Biochemist: The target is bacterial DNA recombination-mediator protein A: MEISYLKQYNSNYPLALTQRLSSNAPESISAIGNLDILRNRKIGLFCSVKCPGHLILKAYDLAQALRQDNITVISGFQSPVERDCLNILLRGSQPIIICLARSMENMRLKSEYKKPLSDGCLLLLSPFINKPIRPTTATTIYRNRIVASLADSIVIIHAEPNGRIEQLSHEISAWQKPLYTFESSANDNLIGIGAKSLSIDKLSGYE

The starting nanobody, numbered sequentially, is: QVQLVESGGGLVQPGRSLRLSCAASGYTLSRGITAWYRQAPGKQRELVASIAVSGRTKYADSVKGRFTISRDNGKNTVYLQMNSLKPEDTAVYYCNVGGGRYWGQGTQVTVSS

Predicted starting complex, target first:
């Protein structure tokens, strides 16, 4: 697969990145796949590594609805629930954006990505050019800010209290970007900062 | 600049057919998912049919077997063939591309005797 580069001074560079990250916006983004997916309205998807079981089940129902409703989903798809959601989404034909926390240097494409890439339904992005060749805590944090910047609205399935996803939620709230979560006592931290209640029946109407 | 121009709506009797068209400019339909939505008065907008980049189609249960979505890449146009129309199909029909980002103005379909 051929790697494309989106450079900050070119017209194809996503304006949302410079608007949200200013001087921290990446100078270049590596890409594999259908770049036109970036023009789509996008829902960002996040979940902490730890997630209560009842929210895991709701996340699976959500991923099936996103697939059914042709919603473009952007995520790192790195945490366990996020990866399970990706497996569900890959069964469909709707657009998907995977944002990597590593460079594409020496990266082997997973076999399950080959058909969606050739069908024009998948886009891989990386804000990292040469290094690292494996995700780190720091690159994961930065990648999550890239995902949140590119998304039009954000769904957080669960944010562990005082964890990295909760910290991200404060930045999303400060940007006044629409934020949704499932109603649960486990998500009181998100509801407390103004996250709206997620309704699976209304996914295509989100801002 | 993306523009979507819908046409083909109108008033028809139950059991008749209509064909809606959505011509796109500033967006290449073969490189994105295209959908038809509808909204009846007082109701939420609902997905009716979609066609993926690959050409794979999906339909709401309420229209399966009666409606057909198709795409003509050479004309950059998507169609909705609506057969066996029922009064509950009465709605404004909207063309959508870009996964909810770009919408047409809508075309009214009224099914009434």
């Amino acid at each position: 697969m051929e790697i494309s580069y989106l450079k900050q001074y070119n017209s194809n560079y996503p304006l949302a990145l410079t608007q949200r990250l200013s001087s921290n916006a990446p100078e270049s983004i590596s890409a594999i796949g259908n770049l036109d997916i970036l023009r789509n309205r996008k829902i960002g998807l996040f979940c902490s590594v730890k997630c209560p079981g009842h929210l895991i089940l709701k996340a699976y129902d959500l991923a099936q609805a996103l697939r059914q409703d042709n919603i473009t989903v952007i995520s790192g798809f790195q945490s366990p629930v996020e990866r399970d959601c990706l497996n569900i989404l890959l069964r469909g034909s709707q657009p998907i954006i995977i944002c990597l926390a590593r460079s594409m240097e020496n990266m082997r494409l997973k076999s399950e990505y080959k058909k969606p890439l050739s069908d024009g339904c998948l886009l891989l992005l990386s804000p990292f050019i040469n290094k690292p060749i494996r995700p780190t805590t720091a690159t994961t944090i930065y990648r999550n800010r890239i995902v949140a910047s590119l998304a039009d609205s954000i769904v957080i399935i669960h944010a562990e209290p005082n964890g990295r996803i909760e910290q991200l939620s404060h930045e999303i709230s400060a940007w006044q970007k629409p934020l949704y979560t499932f109603e649960s006592s486990a998500n009181d931290n998100l509801i407390g900062i103004g996250a709206k209640s997620l309704s699976i029946d209304k996914l295509s109407g989100y801002e | 600049q993306v523009q979507l121009v819908e046409s083909g709506g109108g008033l028809v009797q139950p059991g008749r057919s209509l064909r809606l068209s959505c011509a796109a400019s500033g967006y290449t339909l073969s490189r994105g998912i295209t959908a038809w939505y509808r909204q009846a008065p007082g109701k939420q907008r609902e997905l009716v049919a979609s066609i993926a980049v690959s050409g794979r189609t999906k339909y709401a249960d309420s229209v399966k077997g009666r409606f057909t979505i198709s795409r003509d890449n050479g004309k950059n146009t998507v169609y909705l063939q609506m057969n066996s129309l029922k009064p509950e199909d009465t709605a404004v029909y909207y063309c959508n591309v870009g996964g909810g980002r770009y919408w047409g103005q809508g075309t009214q379909v009224t099914v009434s005797s």

Structural biologist: All structures and binding effects here are computed rather than measured.

Biochemist: The first trial is p.Ser54Asn, in the binder's CDR2. Is it predicted to be affinity-enhancing, affinity-reducing or affinity-neutral?

Structural biologist: Affinity-enhancing, as predicted by the model. Serine only rests against the target's Asp119, while asparagine also hydrogen-bonds to it. A neutral amide with a little more reach seems to suit this spot. The variant becomes the working design.

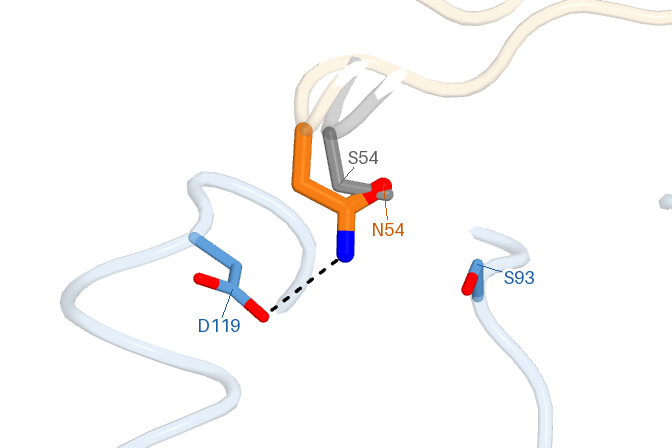
The p.Ser54Asn change beside Ser93 and Asp119, with the old side chain gray, the new one orange and target residues blue. Throughout, dashed lines are the polar contacts of just the one model drawn; only those that persist from model to model count as bonds in the text.

Biochemist: Is the p.Arg31Ser version, changed in CDR1, a better binder than the working design?

Structural biologist: No, it's predicted to be much poorer. Arginine hydrogen-bonds to the target's Asn34 and forms a salt bridge with Asp36. Serine hydrogen-bonds to both but cannot pair charges, which probably matters. The binder's Lys58 also loses hydrogen bonds.

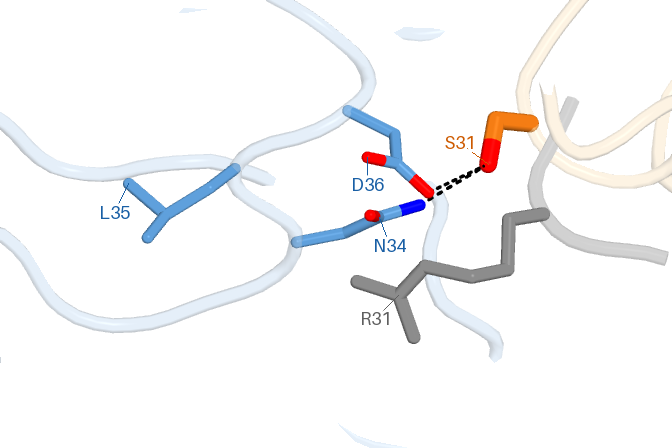
The p.Arg31Ser change with target residues Asn34, Leu35 and Asp36.

Biochemist: Is binding preserved, improved or reduced following p.Asn54Asp?

Structural biologist: Greatly reduced, in the prediction. Asparagine hydrogen-bonds to the target's Asp119, whereas the aspartate variant has no reliable placement. Bringing two negative charges together is a likely cause.

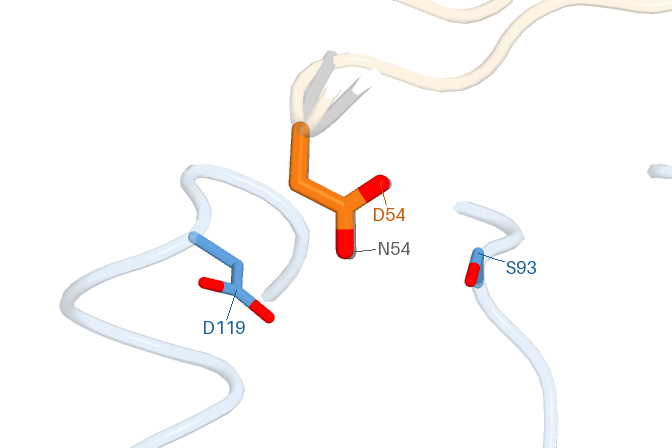
The p.Asn54Asp variant laid onto the working design's pose, near target residues Ser93 and Asp119.

Biochemist: Does p.Arg31Leu improve binding?

Structural biologist: No, it makes predicted binding far worse, and the binding arrangement becomes uncertain. Leucine's side chain can neither hydrogen-bond to the target's Asn34 nor pair with Asp36. Together with the serine result, this suggests a need for positive charge.

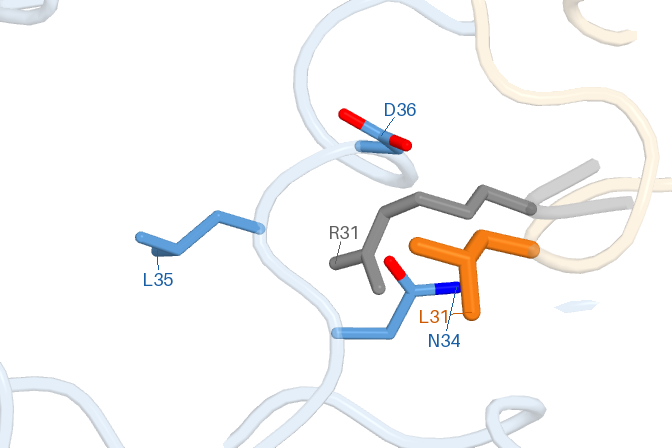
The p.Arg31Leu change with target residues Asn34, Leu35 and Asp36.

Biochemist: How would you categorise p.Arg101Val, in CDR3?

Structural biologist: Strongly affinity-reducing, by prediction. Despite the target's positive Lys42 nearby, arginine forms a salt bridge with Asp152, lies against Arg41 and hydrogen-bonds to the backbone of Arg39 and Asn40. The valine variant cannot be placed with confidence, presumably because a short hydrocarbon offers none of that polar chemistry.

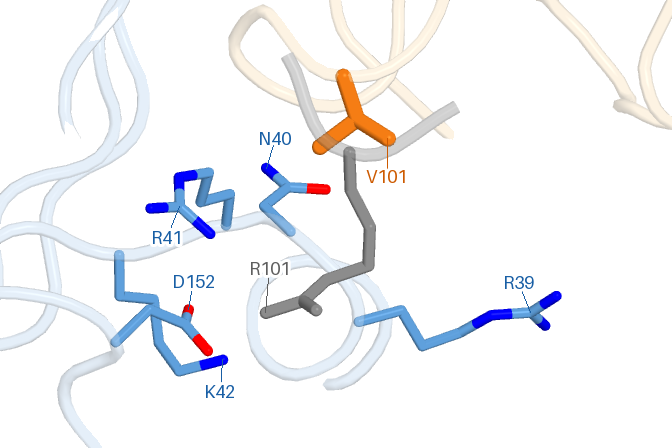
The p.Arg101Val change with target residues Arg39 to Lys42 and Asp152.

Biochemist: Does p.Gly100Arg, next door, give a better binder than the working design?

Structural biologist: Yes, it's predicted to be the better binder. Glycine only grazes the target's Arg41, while arginine reaches Ser204 and packs against it. The long side chain apparently engages surface that glycine cannot. This change is carried forward.

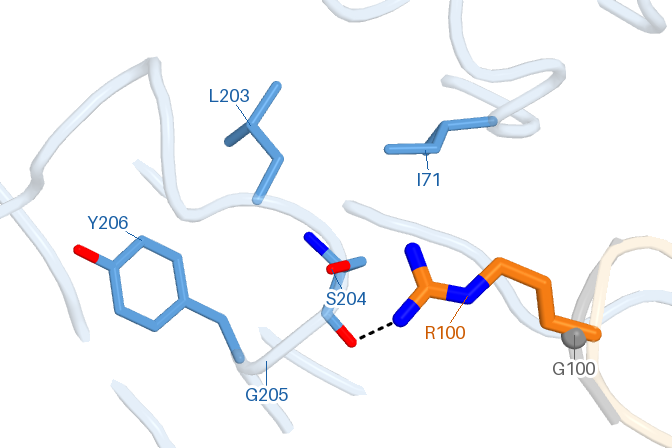
The p.Gly100Arg change with target residues Ile71 and Leu203 to Tyr206.

Biochemist: Is binding preserved, improved or reduced with p.Ala52Gln, in CDR2?

Structural biologist: Sharply reduced, the model predicts. Alanine makes glancing contact with the target's Ser93. Glutamine packs there and hydrogen-bonds to both Ser93 and Asn70, so the contacts don't explain the loss. The space may simply favor a small residue.

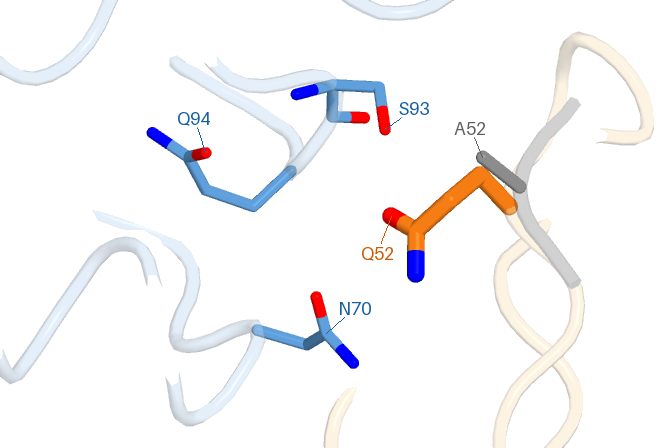
The p.Ala52Gln change with target residues Asn70, Ser93 and Gln94.

Biochemist: Does p.Lys58Leu, also in CDR2, improve binding?

Structural biologist: No, modelled binding is much worse. Lysine hydrogen-bonds to the target's Asn70 and to the backbone of Arg67 and Gln68. Leucine merely leans on Gln68. Those backbone oxygens probably need a donor such as lysine's amino group.

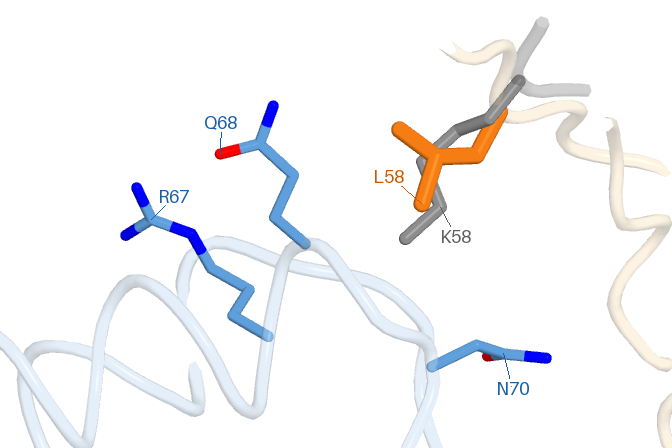
The p.Lys58Leu change with target residues Arg67, Gln68 and Asn70.

Biochemist: Which category does p.Gly99Ser, in CDR3, fall into?

Structural biologist: Affinity-enhancing, according to the prediction. Glycine only brushes the target's Asn40 and Arg41. Serine hydrogen-bonds to Thr72 and the backbone of Asn70, so a small hydroxyl appears to fit this polar patch. The binder's Asn54 and Arg101 gain packing too. Ser99 joins the working design.

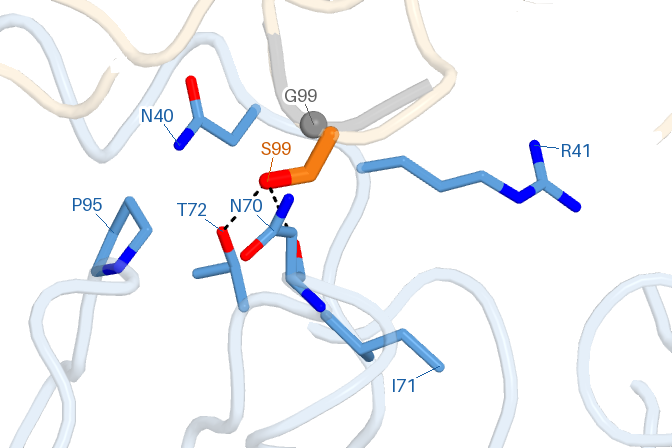
The p.Gly99Ser change with target residues Asn40, Arg41, Asn70 to Thr72 and Pro95.

Biochemist: Is the p.Ser50Gln version, changed in CDR2, a better binder than that?

Structural biologist: No, it's expected to bind far more poorly. Both residues hydrogen-bond to the target's Asn70, and glutamine adds packing. However, the binder's Lys58 loses its bond to Asn70, while Ala52 and Arg56 lose contacts with the target's Ser93. The extra bulk may disturb these neighbours.

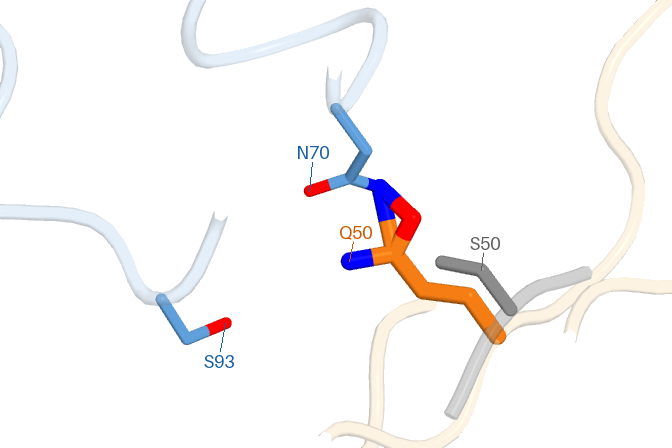
The p.Ser50Gln change with target residues Asn70 and Ser93.

Biochemist: Following p.Arg101Tyr, is binding preserved, improved or reduced?

Structural biologist: Predicted binding is greatly reduced. Tyrosine still packs against the target's Asn40 and Arg41, but a hydrogen bond to Asp152 replaces the salt bridge, and the bonds to the target's backbone disappear. The binder's Arg100 also loses a bond to the backbone of target Leu203. A hydroxyl seems a poor substitute for arginine's charged tip.

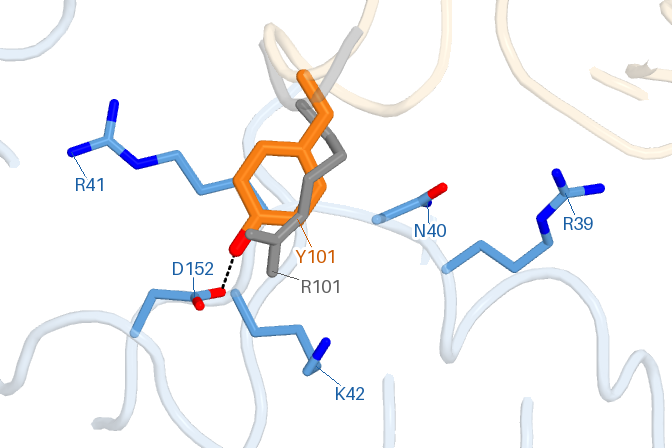
The p.Arg101Tyr change with target residues Arg39 to Lys42 and Asp152.

Biochemist: Does p.Asn54Gln improve binding?

Structural biologist: No, it's roughly neutral in the prediction. In the working design, asparagine hydrogen-bonds to the target's Ser93 and Asp119 and packs against Asp119 and Cys121. Glutamine retains only the Ser93 bond and Asp119 packing. Either neutral amide seems to serve, so the Asp119 bond looks dispensable. Asn54 stays.

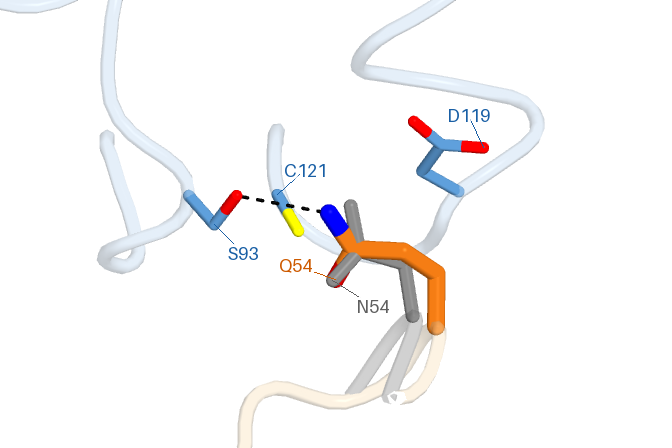
The p.Asn54Gln change with target residues Ser93, Asp119 and Cys121.

Biochemist: How do you categorise p.Gly98Ser, in CDR3?

Structural biologist: Markedly affinity-reducing, as computed. Serine keeps glycine's backbone-to-backbone hydrogen bond with the target's Arg41 and adds packing on Asn40. Yet the binder's Arg101 loses its own packing on Asn40, and Ala52 and Asn54 lose contacts too. Even a small side chain may crowd this close approach.

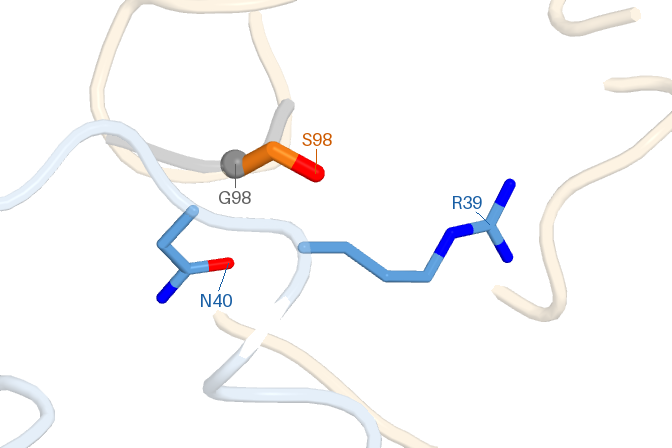
The p.Gly98Ser change with target residues Arg39 and Asn40.

Biochemist: Is the p.Arg101Trp version a better binder than the working design?

Structural biologist: No, it's modelled as far poorer. Tryptophan lies against the target's Arg41 and Asp152 without arginine's salt bridge or hydrogen bonds, and CDR2 loses some packing. Valine, tyrosine and tryptophan all fall short, suggesting that size cannot replace charge and hydrogen bonding here.

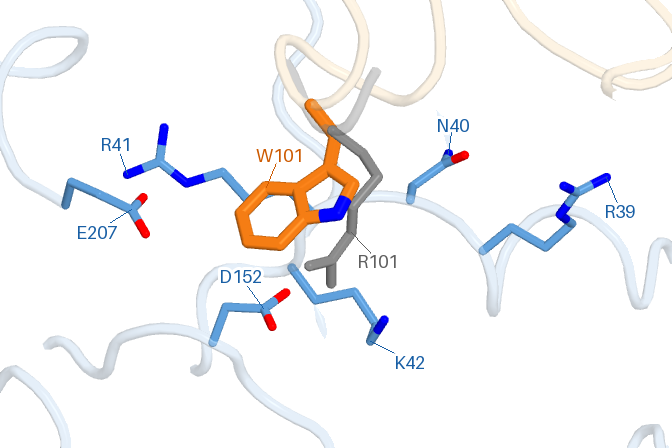
The p.Arg101Trp change with target residues Arg39 to Lys42, Asp152 and Glu207.

Biochemist: Does p.Tyr102Glu, in CDR3, preserve, improve or reduce binding?

Structural biologist: It greatly reduces predicted binding. Tyrosine has only a light contact with the target's Arg39, and glutamate makes no lasting one. The binder shifts, gaining contacts with the target's Asn70 and Ser93 but losing Gly26's hydrogen bond to target Arg39 and Arg31's salt bridge to target Asp36. Tyrosine may help indirectly by supporting the loop.

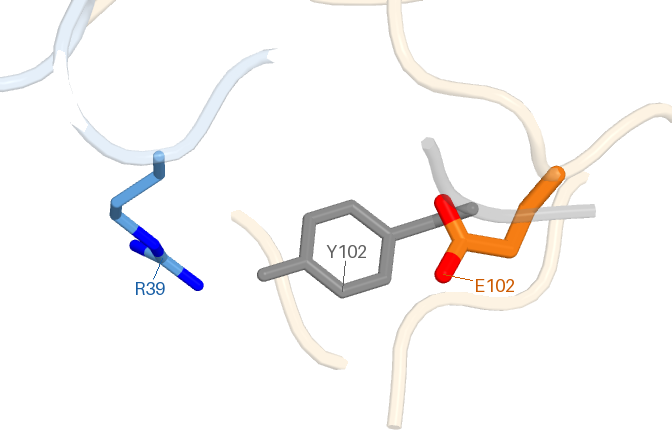
The p.Tyr102Glu change with target residue Arg39.

Biochemist: Does p.Ile33Val, in CDR1, improve binding?

Structural biologist: No, it's predicted to be about neutral. Both branched side chains pack against the target's Asn70 and Pro95, so the extra carbon seems unnecessary, although the binder's Asn54 and Arg56 lose some contact. Ile33 stays.

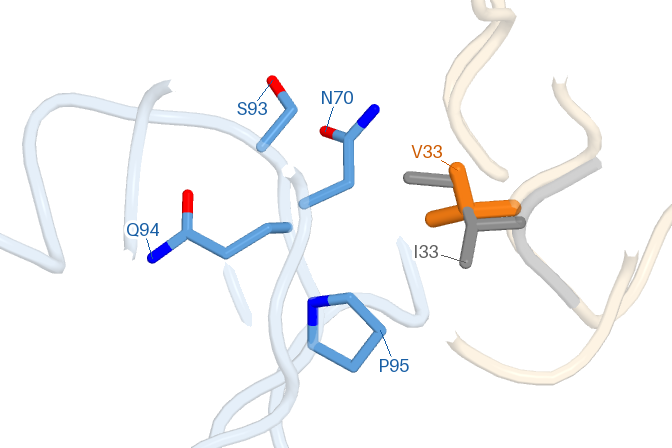
The p.Ile33Val change with target residues Asn70 and Ser93 to Pro95.

Biochemist: Which design is best overall?

Structural biologist: The one combining p.Ser54Asn, p.Gly100Arg and p.Gly99Ser. It is predicted to bind far better than the start, with a confidently modelled interface. Its sequence is: QVQLVESGGGLVQPGRSLRLSCAASGYTLSRGITAWYRQAPGKQRELVASIAVNGRTKYADSVKGRFTISRDNGKNTVYLQMNSLKPEDTAVYYCNVGSRRYWGQGTQVTVSS

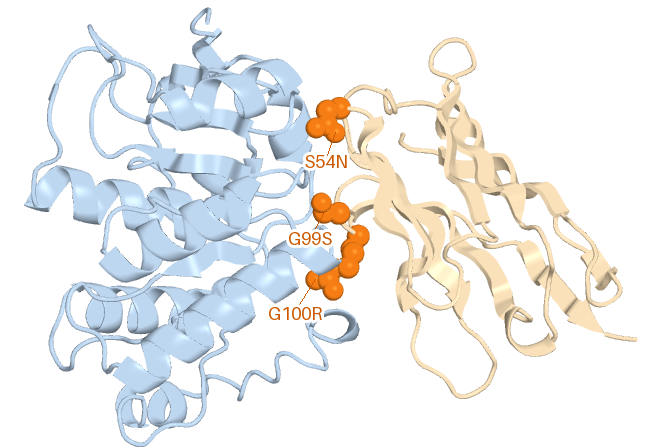
The final complex, with the target pale blue, the binder pale orange and side chains that differ from the start as orange spheres.

Biochemist: What does this target want from a binder?

Structural biologist: The predictions favor long, positive side chains at polar sites: Arg31 for the target's Asp36, Arg101 for its Asp152 and the Arg39–Asn40 backbone, and Lys58 for its Arg67–Gln68 backbone and Asn70. Arg100 extends the interface to the target's Leu203 backbone.

They also favor a neutral amide at binder position 54, serine at 99, and isoleucine or valine at 33 against the target's Pro95. Binder residues Ser50, Ala52 and Gly98 are best left small, and Tyr102 retained.

They argue against negative charge beside the target's Asp119, uncharged replacements for the binder's Arg31, Lys58 or Arg101, and added bulk that gains local contacts at the expense of neighbouring ones.